# Tuning a Minibinder Against SarZ, One Trial at a Time

The target is SarZ, an HTH-type transcriptional regulator that binds DNA; the sequence shown may be one domain of it.

Target, SarZ: MAVERPTEAAGPRLADFMCFAIYSANLAYGKAYKPILDELGVTYTQYIAIVALWENDHQTVRGLGENLFLESNTLTPILKKLEAQGYVRRRRDPSDERQVIVSLTDAGRALREKALPMNLVAATGLPSDEFDKLQKAVVTLRDNLRDHAQTHSR

The binder is a 70-residue minibinder.

Starting design: SLEFHKEAFREQLAEFLDLLAMFDVPDEDDQGPRAEERRAEREREKRAFIRDMRDFERFNRPLLAILAAQ

Modelled complex:
């Protein structure tokens, strides 16, 4: 790899990589979320599925996967787990039997409501305007990289 | 930082194994007149899930070795 910075060690440092910054921040979020998720009795992916259904109930598995950036092969076992725990219900769409409709139960709604005050916003140490700017920047980065991958997957 | 990475990797693999087990839980959707077709679809999903789990493991084992060498 070509090195263009003459002032320090040869080549870019790992600490300056955006991909590593995002990766390691995700690990830090996971560790910070663990006591919250343990109290709720769900994993992170289970929880965001509950949040997505709380926002818009009665979604198809396909639509839910698109909203969560998850493939159906990953989402299906998550939803079966949530159904076994009593948080969601799955049923075939009577108008299109290829589709499965997912609904939030009363227990699933109660879990979301219990979780509302258990957020990590203050733990980030960011003022609200900096938090919002960072979140928007991360979303822009995600969307641009996904668009690039779709263009170059042909 | 390496210990955080190792812990997160182990937790993600544990979650993958837990979710993999859900493919073996009987599903009422695998009953009725289209049961064979739906079981075949489920089996395809299970194989895709196993492939994704193996890809995750293949990606992260070399990354752990690189981070350990830092």
């Amino acid at each position: 790899m070509a090195v263009e910075r003459p002032t320090e060690a040869a080549g870019p440092r790992l600490a300056d990589f955006m991909c590593f910054a995002i990766y390691s921040a995700n690990l830090a979020y996971g560790k910070a979320y663990k006591p919250i998720l343990d109290e709720l009795g769900v994993t992170y992916t289970q929880y965001i599925a509950i949040v997505a259904l709380w926002e818009n109930d009665h979604q198809t598995v396909r639509g839910l996967g698109e909203n969560l950036f998850l493939e159906s092969n990953t989402l299906t076992p998550i939803l079966k787990k949530l159904e076994a725990q009593g948080y969601v219900r799955r049923r075939r769409d009577p108008s299109d039997e290829r589709q499965v409709i997912v609904s939030l139960t009363d227990a699933g709604r109660a879990l979301r409501e219990k979780a509302l005050p258990m957020n990590l916003v203050a733990a980030t140490g960011l003022p609200s305007d900096e938090f919002d700017k960072l979140q928007k920047a991360v979303v822009t980065l995600r969307d641009n990289l996904r668009d690039h991958a779709q263009t170059h997957s042909r | 930082s390496l210990e955080f990475h190792k812990e997160a990797f182990r937790e993600q693999l544990a979650e993958f194994l837990d979710l993999l087990a859900m493919f073996d839980v009987p599903d009422e959707d695998d009953q009725g007149p289209r049961a064979e077709e739906r079981r075949a679809e489920r089996e395809r999903e299970k194989r895709a899930f196993i492939r994704d789990m193996r890809d995750f493991e293949r990606f992260n084992r070399p990354l752990l070795a690189i981070l350990a060498a830092q």

Every verdict on binding here was inferred from modelled structures; nothing was measured.

The starting design laid two helices against the target. On helix 1, F4, H5 and A8 sat near the target's Y23, L27 and K31, while L19, M22 and F23 covered its P77. Acidic residues faced target lysines and arginines: E7 met K31, D18 met K81, and D27 in the loop met K80 and R90. On helix 2, R38 lay between the target's R92 and E97, E45 and D52 bonded to polar residues around N73, and L63 reached Y23.

In each trial, mutations were made to the template, the best design so far. A mutation joined the template only if the whole trial was predicted to improve binding.

## Trial 1: H5F/D52T

First, a look at H5F/D52T. Predicted call: does about nothing to binding, so the template stayed the same. On helix 1, H5 had packed against the target's Y23 and L27; F5 kept both and added F20 and S24. On helix 2, D52 had hydrogen-bonded to N73, while T52 only grazed N73 and T74. E45 also lost its bond to S72. The extra nonpolar contact probably offset the lost polar ones.

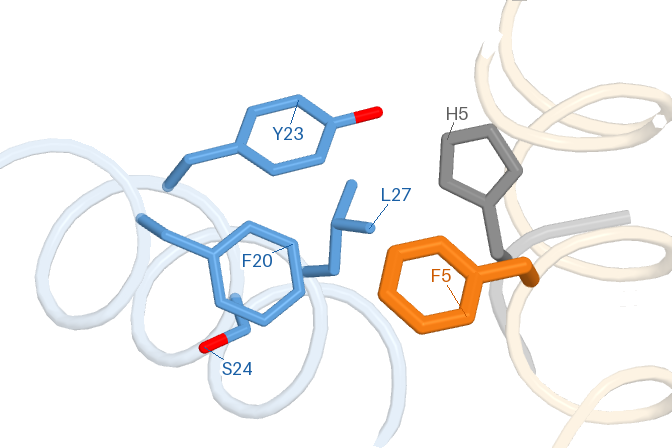
Close-up of H5F, with the old side chain in gray, the new one in orange and the target's F20, Y23, S24 and L27 in blue. Here and below, any dashes link polar atoms that lie close in one sampled model; the text follows the consensus of the predictions, so the two can differ.

## Trial 2: L19P/R38E

Now, when it comes to L19P/R38E, predicted binding to the target got far worse, and neither mutation was kept. L19, on helix 1, had packed on the target's P77 and I78. R38, on helix 2, had paired with E97 despite sitting close to the like-charged R92. The variant's pose was too uncertain for new contacts to be read. Proline tends to disrupt helices, which may have contributed, but the trial cannot separate the two changes.

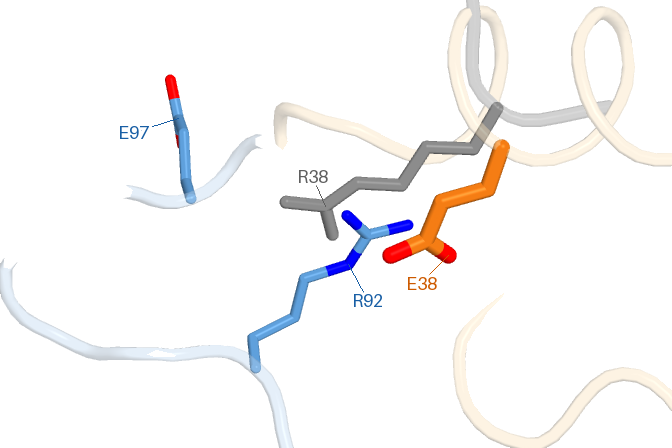
Close-up of R38E laid onto the earlier design's pose, with the target's R92 and E97.

## Trial 3: R38Y/A48G

Annotation for R38Y/A48G: predicted affinity-enhancing. Both mutations entered the template. Y38 still packed on the target's R92, and its side chain now hydrogen-bonded to the backbone of E97 in place of the old salt bridge. Also on helix 2, A48 had packed on N73; G48 made a backbone hydrogen bond to it instead. Nearby, E41 gained a salt bridge with R92. Removing a positive charge from beside R92 plausibly helped, though A48G may share the credit.

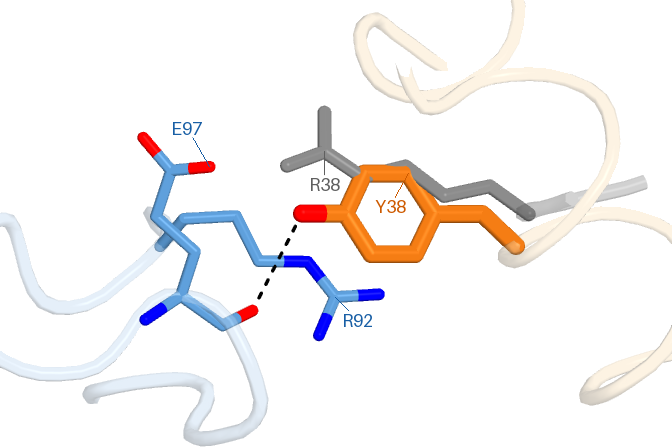
Close-up of R38Y, with the target's R92 and E97.

## Trial 4: F23L/F49W

As far as binding the target goes, F23L/F49W was predicted to be strongly detrimental, and the template was unchanged. L23, on helix 1, still packed on the target's P77, as F23 had. On helix 2, W49 kept P77, added T74 and hydrogen-bonded to the backbone of N73. Elsewhere, E11 lost its salt bridge with K34 and E45 its bond to S72. These losses seem too modest to explain so large a drop; the changes in side-chain size may have upset the fit.

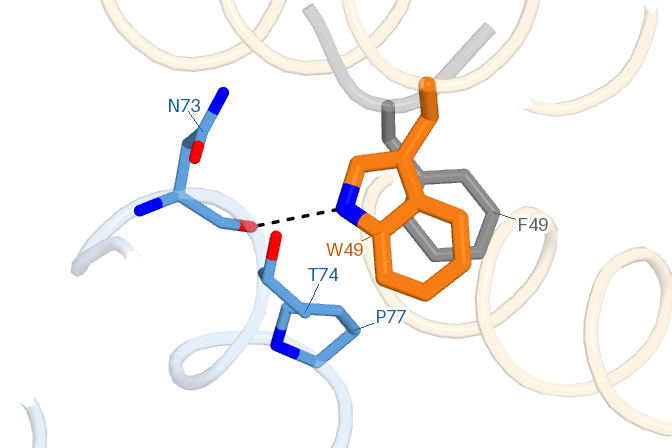
Close-up of F49W, with the target's N73, T74 and P77.

## Trial 5: A14P/M22E

A14P/M22E and the target: a strongly unfavorable prediction, so neither was carried forward. A14 sat on helix 1 without a steady target contact, and P14 made none either. M22 had packed on the target's P77, K80 and K81; E22 kept P77 and K81, and the backbone bond to K80 survived. Farther up the helix, F4 lost its packing on A28 and K31, and H5 its packing on Y23. A proline-disturbed helix could account for such distant losses, but M22E was not tested alone.

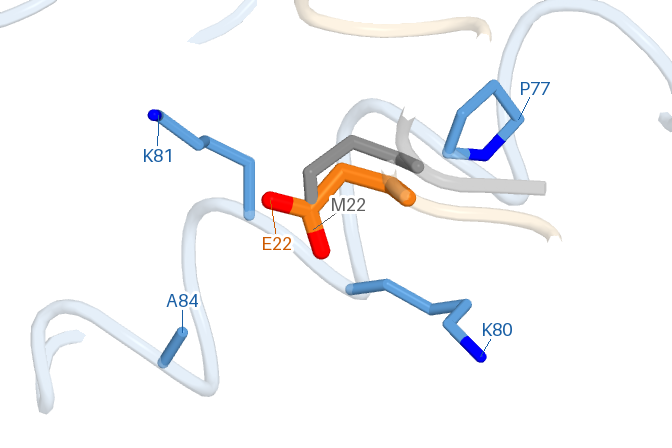
Close-up of M22E, with the target's P77, K80, K81 and A84.

## Trial 6: A8S/E15F

Next came a look at A8S/E15F. Predicted call: reduces binding. The template was kept. Both positions are on helix 1. S8 still packed on the target's L27, as A8 had. E15 had hydrogen-bonded to T43 and T45, whereas F15 only packed on T43. Phenylalanine cannot replace those side-chain hydrogen bonds, a likely part of the cost.

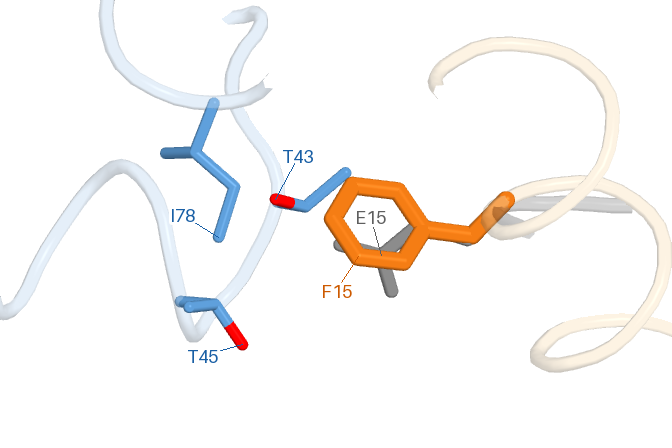
Close-up of E15F, with the target's T43, T45 and I78.

## Trial 7: L19R/F59Y

When it comes to L19R/F59Y, predicted binding to the target got far worse, and the template did not change. L19 had packed on the target's P77 and I78 from helix 1, while F59, on helix 2, had only grazed Y23. Again the variant's pose was too uncertain to show what replaced them. Placing a charged arginine where leucine met a nonpolar patch is a plausible cause.

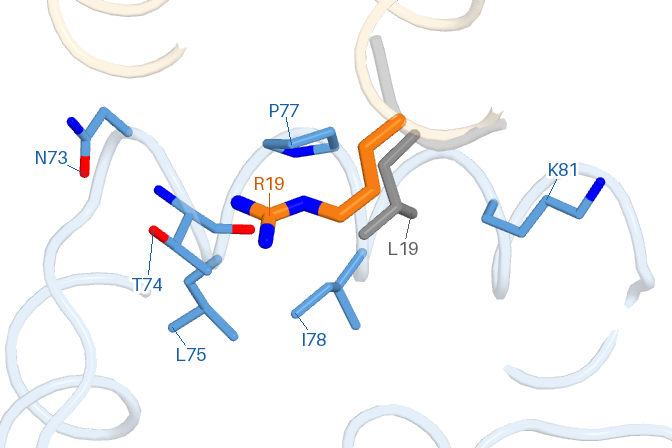
Close-up of L19R laid onto the earlier design's pose, with the target's N73, T74, L75, P77, I78 and K81.

## Trial 8: A8I/R51T

Annotation for A8I/R51T: predicted roughly affinity-neutral, with the template left alone. On helix 1, I8 touched the target's L27 more lightly than A8 had, despite being larger. R51, on helix 2, had no steady target contact, and neither did T51. H5 lost its packing on Y23, and D29 its packing on R92. The contacts alone would suggest a small loss, which the prediction did not show.

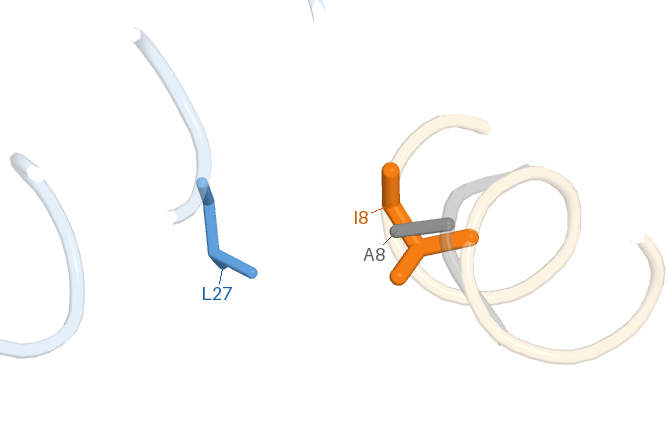
Close-up of A8I from this trial, with the target's L27.

## Trial 9: F9Y/P62A

As far as binding the target goes, F9Y/P62A was predicted to be highly beneficial, and both mutations joined the template. Neither position, F9 on helix 1 or P62 on helix 2, steadily touched the target before or after. Some contacts even disappeared: H5 with Y23, E11's salt bridge with K34, and D29's packing on R92. The interface therefore doesn't explain the gain. Alanine suits a helix better than proline, so a steadier binder is one possibility, but the trial cannot divide the credit.

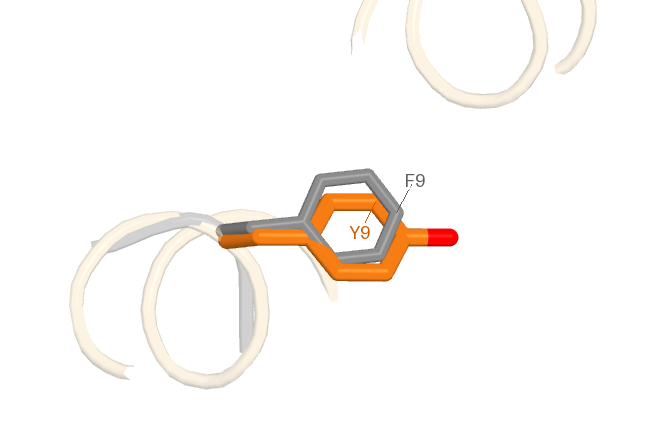
Close-up of F9Y, where no target residue is close enough to be drawn.

## Trial 10: E15D/F59I

E15D/F59I and the target: predicted unfavorable, and the template stood. D15 kept the negative charge on a shorter side chain and only brushed the target's T43, losing E15's hydrogen bonds to T43 and T45. On helix 2, F59 had packed on Y23, but I59 made no steady contact. N60 gained a hydrogen bond to Y23. Shorter reach at 15 and a lost aromatic ring at 59 may both have mattered.

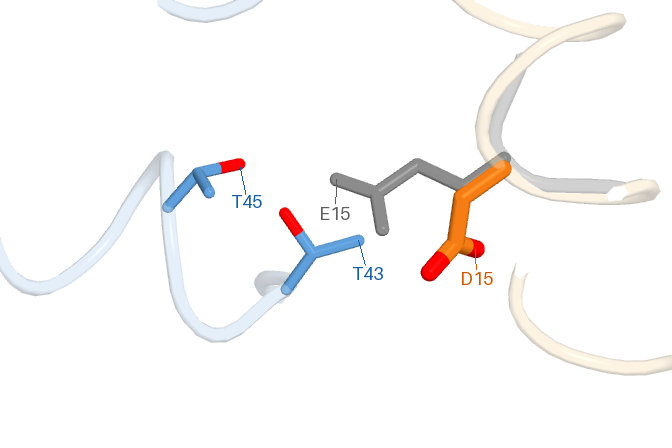
Close-up of E15D, with the target's T43 and T45.

## Trial 11: A8I/D18Q

Then a look at A8I/D18Q. Predicted call: reduces binding, leaving the template as it was. I8 packed on the target's L27, as A8 had. D18, farther along helix 1, had formed a salt bridge with K81; Q18 made only a hydrogen bond to it. F4 also lost its packing on A28. Trading an opposite charge for a neutral side chain beside a lysine likely weakened this spot.

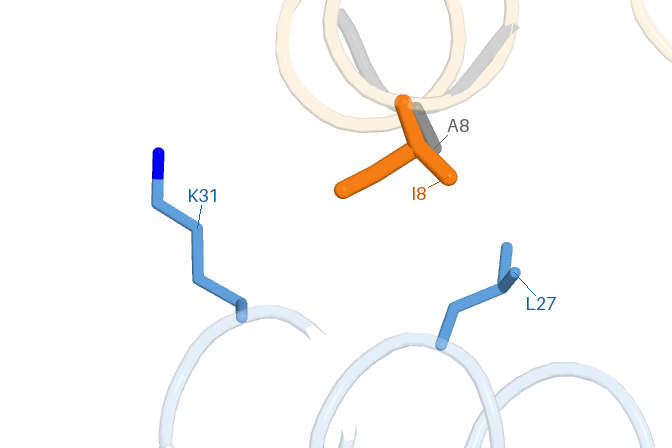
Close-up of A8I from this trial, with the target's L27 and K31.

## Trial 12: D18L/L19S

When it comes to D18L/L19S, predicted binding to the target got worse, and neither mutation was retained. L18 made no steady contact, so the salt bridge with the target's K81 was gone. S19 still packed on P77 but no longer on I78. E15 lost its bond to T43 and E11 its packing on K34, although F49 gained packing on N73. The pair in effect swapped a charge for grease and grease for a small polar group, and both swaps probably suited their surroundings poorly.

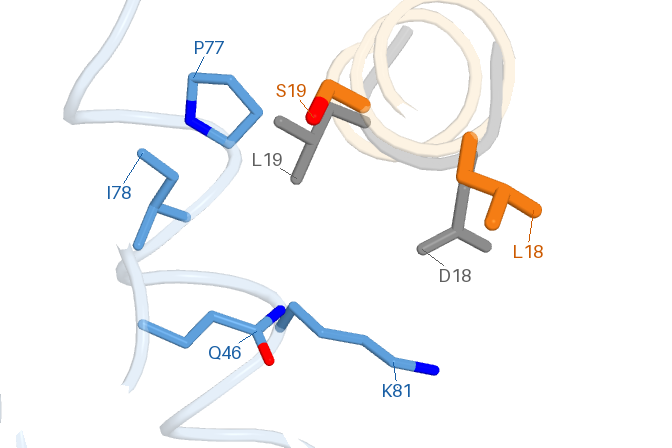
Close-up of L19S and D18L, with the target's Q46, P77, I78 and K81.

## Trial 13: E15N/V25S

Annotation for E15N/V25S: predicted about affinity-neutral, with no change to the template. N15 only grazed the target's T43, without E15's hydrogen bonds to T43 and T45. In the loop, S25 kept the backbone hydrogen bond to K80 that V25 had made, and D27 gained packing on K80. A backbone bond depends little on the side chain, which may be why V25S was tolerated.

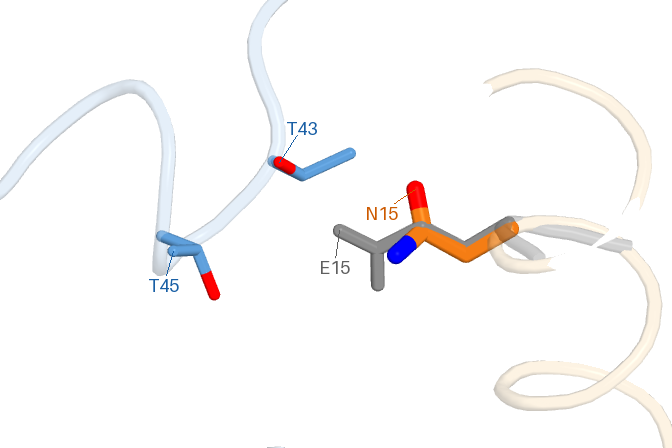
Close-up of E15N, with the target's T43 and T45.

## Trial 14: K6R/R34G

As far as binding the target goes, K6R/R34G was predicted to be roughly neutral, and the template held. On helix 1, neither K6 nor R6 had a steady target contact. In the loop, R34 had formed a salt bridge with the target's E97, while G34 barely reached R92 and E97. Y38 lost its bond to the E97 backbone, but D29 gained packing and hydrogen bonds at R92. Those gains may have balanced the losses.

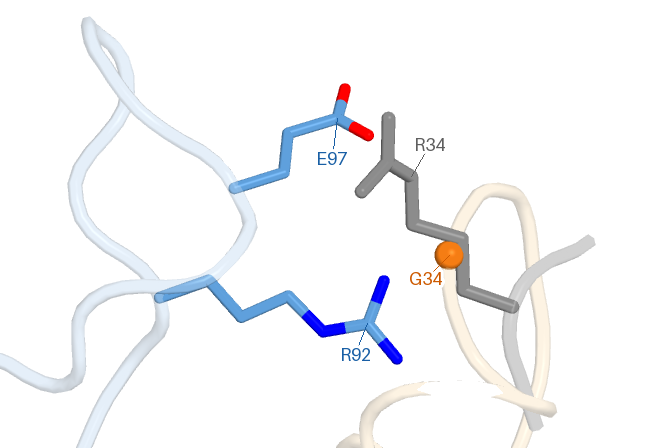
Close-up of R34G, with the target's R92 and E97.

## Trial 15: E11A/F59L

E11A/F59L and the target: predicted unfavorable, so the template remained. E11, on helix 1, had packed on the target's K34; A11 made no steady contact. On helix 2, L59 lost the packing on Y23 that F59 had provided. H5 regained Y23, evidently not enough to compensate. The smaller side chain at 11 and the missing ring at 59 are both plausible causes.

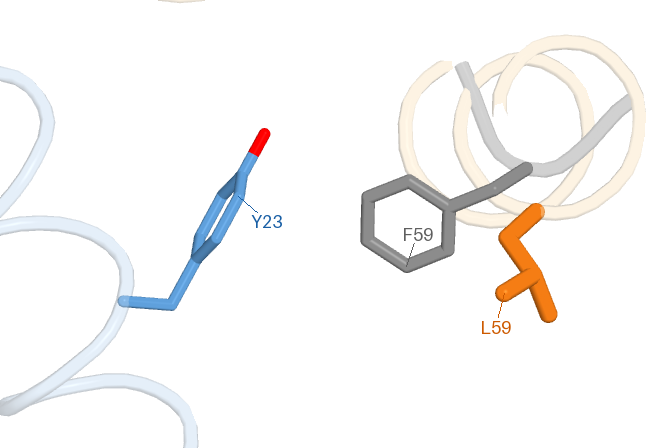
Close-up of F59L, with the target's Y23.

## Trial 16: Y38R/N60F

Another look, this time at Y38R/N60F. Predicted call: reduces binding, and the template was kept. R38 still packed on the target's R92 but brought back a like charge beside it, and the hydrogen bond to the E97 backbone was lost. Also on helix 2, F60 grazed Y23 just as N60 had. Charge repulsion at R92 is the likeliest reason.

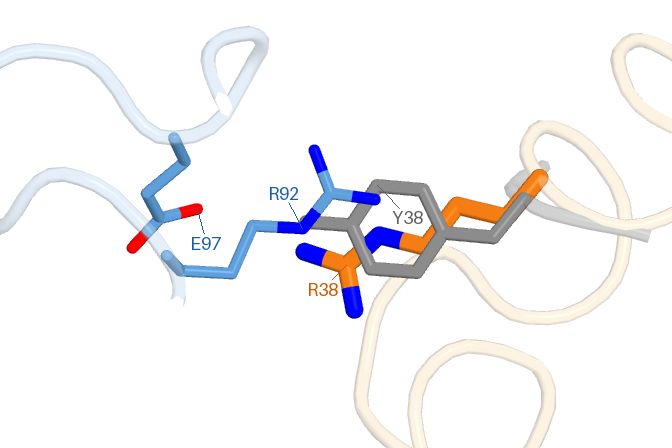
Close-up of Y38R, with the target's R92 and E97.

## Trial 17: L19S/Y38Q

When it comes to L19S/Y38Q, predicted binding to the target got worse, and the template was not altered. S19 kept the target's P77 but lost I78. Q38 packed on R92 without Y38's hydrogen bond to the E97 backbone. E15 also lost its bond to T43, while F49 gained packing on N73. Less nonpolar surface at 19 probably hurt, though Y38Q may have added to it.

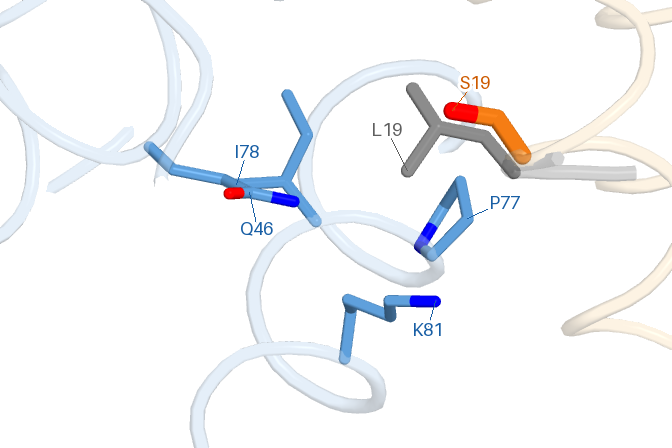
Close-up of L19S, with the target's Q46, P77, I78 and K81.

## The best design

The best design was the template established in trial 9. It carries F9Y, R38Y, A48G and P62A, and its predicted binding was far better than the starting design's.

Final design: SLEFHKEAYREQLAEFLDLLAMFDVPDEDDQGPRAEEYRAEREREKRGFIRDMRDFERFNRALLAILAAQ

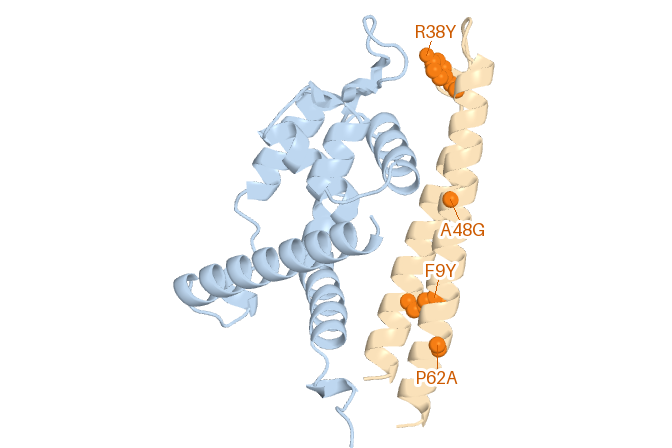
The whole final complex, with the target in pale blue, the binder in pale orange and the side chains that differ from the start as orange spheres.

## What this target wants from a binder

The predictions favor a nonpolar side chain at 19, facing the target's P77 and I78. Proline, arginine and serine there all came with losses, though always beside another mutation. Nearby, M22, F23 and F49 also cover P77, and the trials that changed them fared badly.

At 18, beside K81, they favor a negative charge: both neutral replacements accompanied losses. At 38, between R92 and E97, tyrosine looks best, while a positive charge beside R92 is better avoided. At 59, an aromatic ring near Y23 seems preferable to isoleucine or leucine.

Other positions are less settled. Glutamate at 15 bonds to T43 and T45, yet asparagine was tolerated in its trial. Position 8 showed no benefit from a larger side chain, and R34 appeared dispensable when D29 could engage R92.

Finally, the largest predicted gain came from F9Y/P62A, away from the interface. Residues that never touch the target deserve attention too, even when the contacts cannot say why.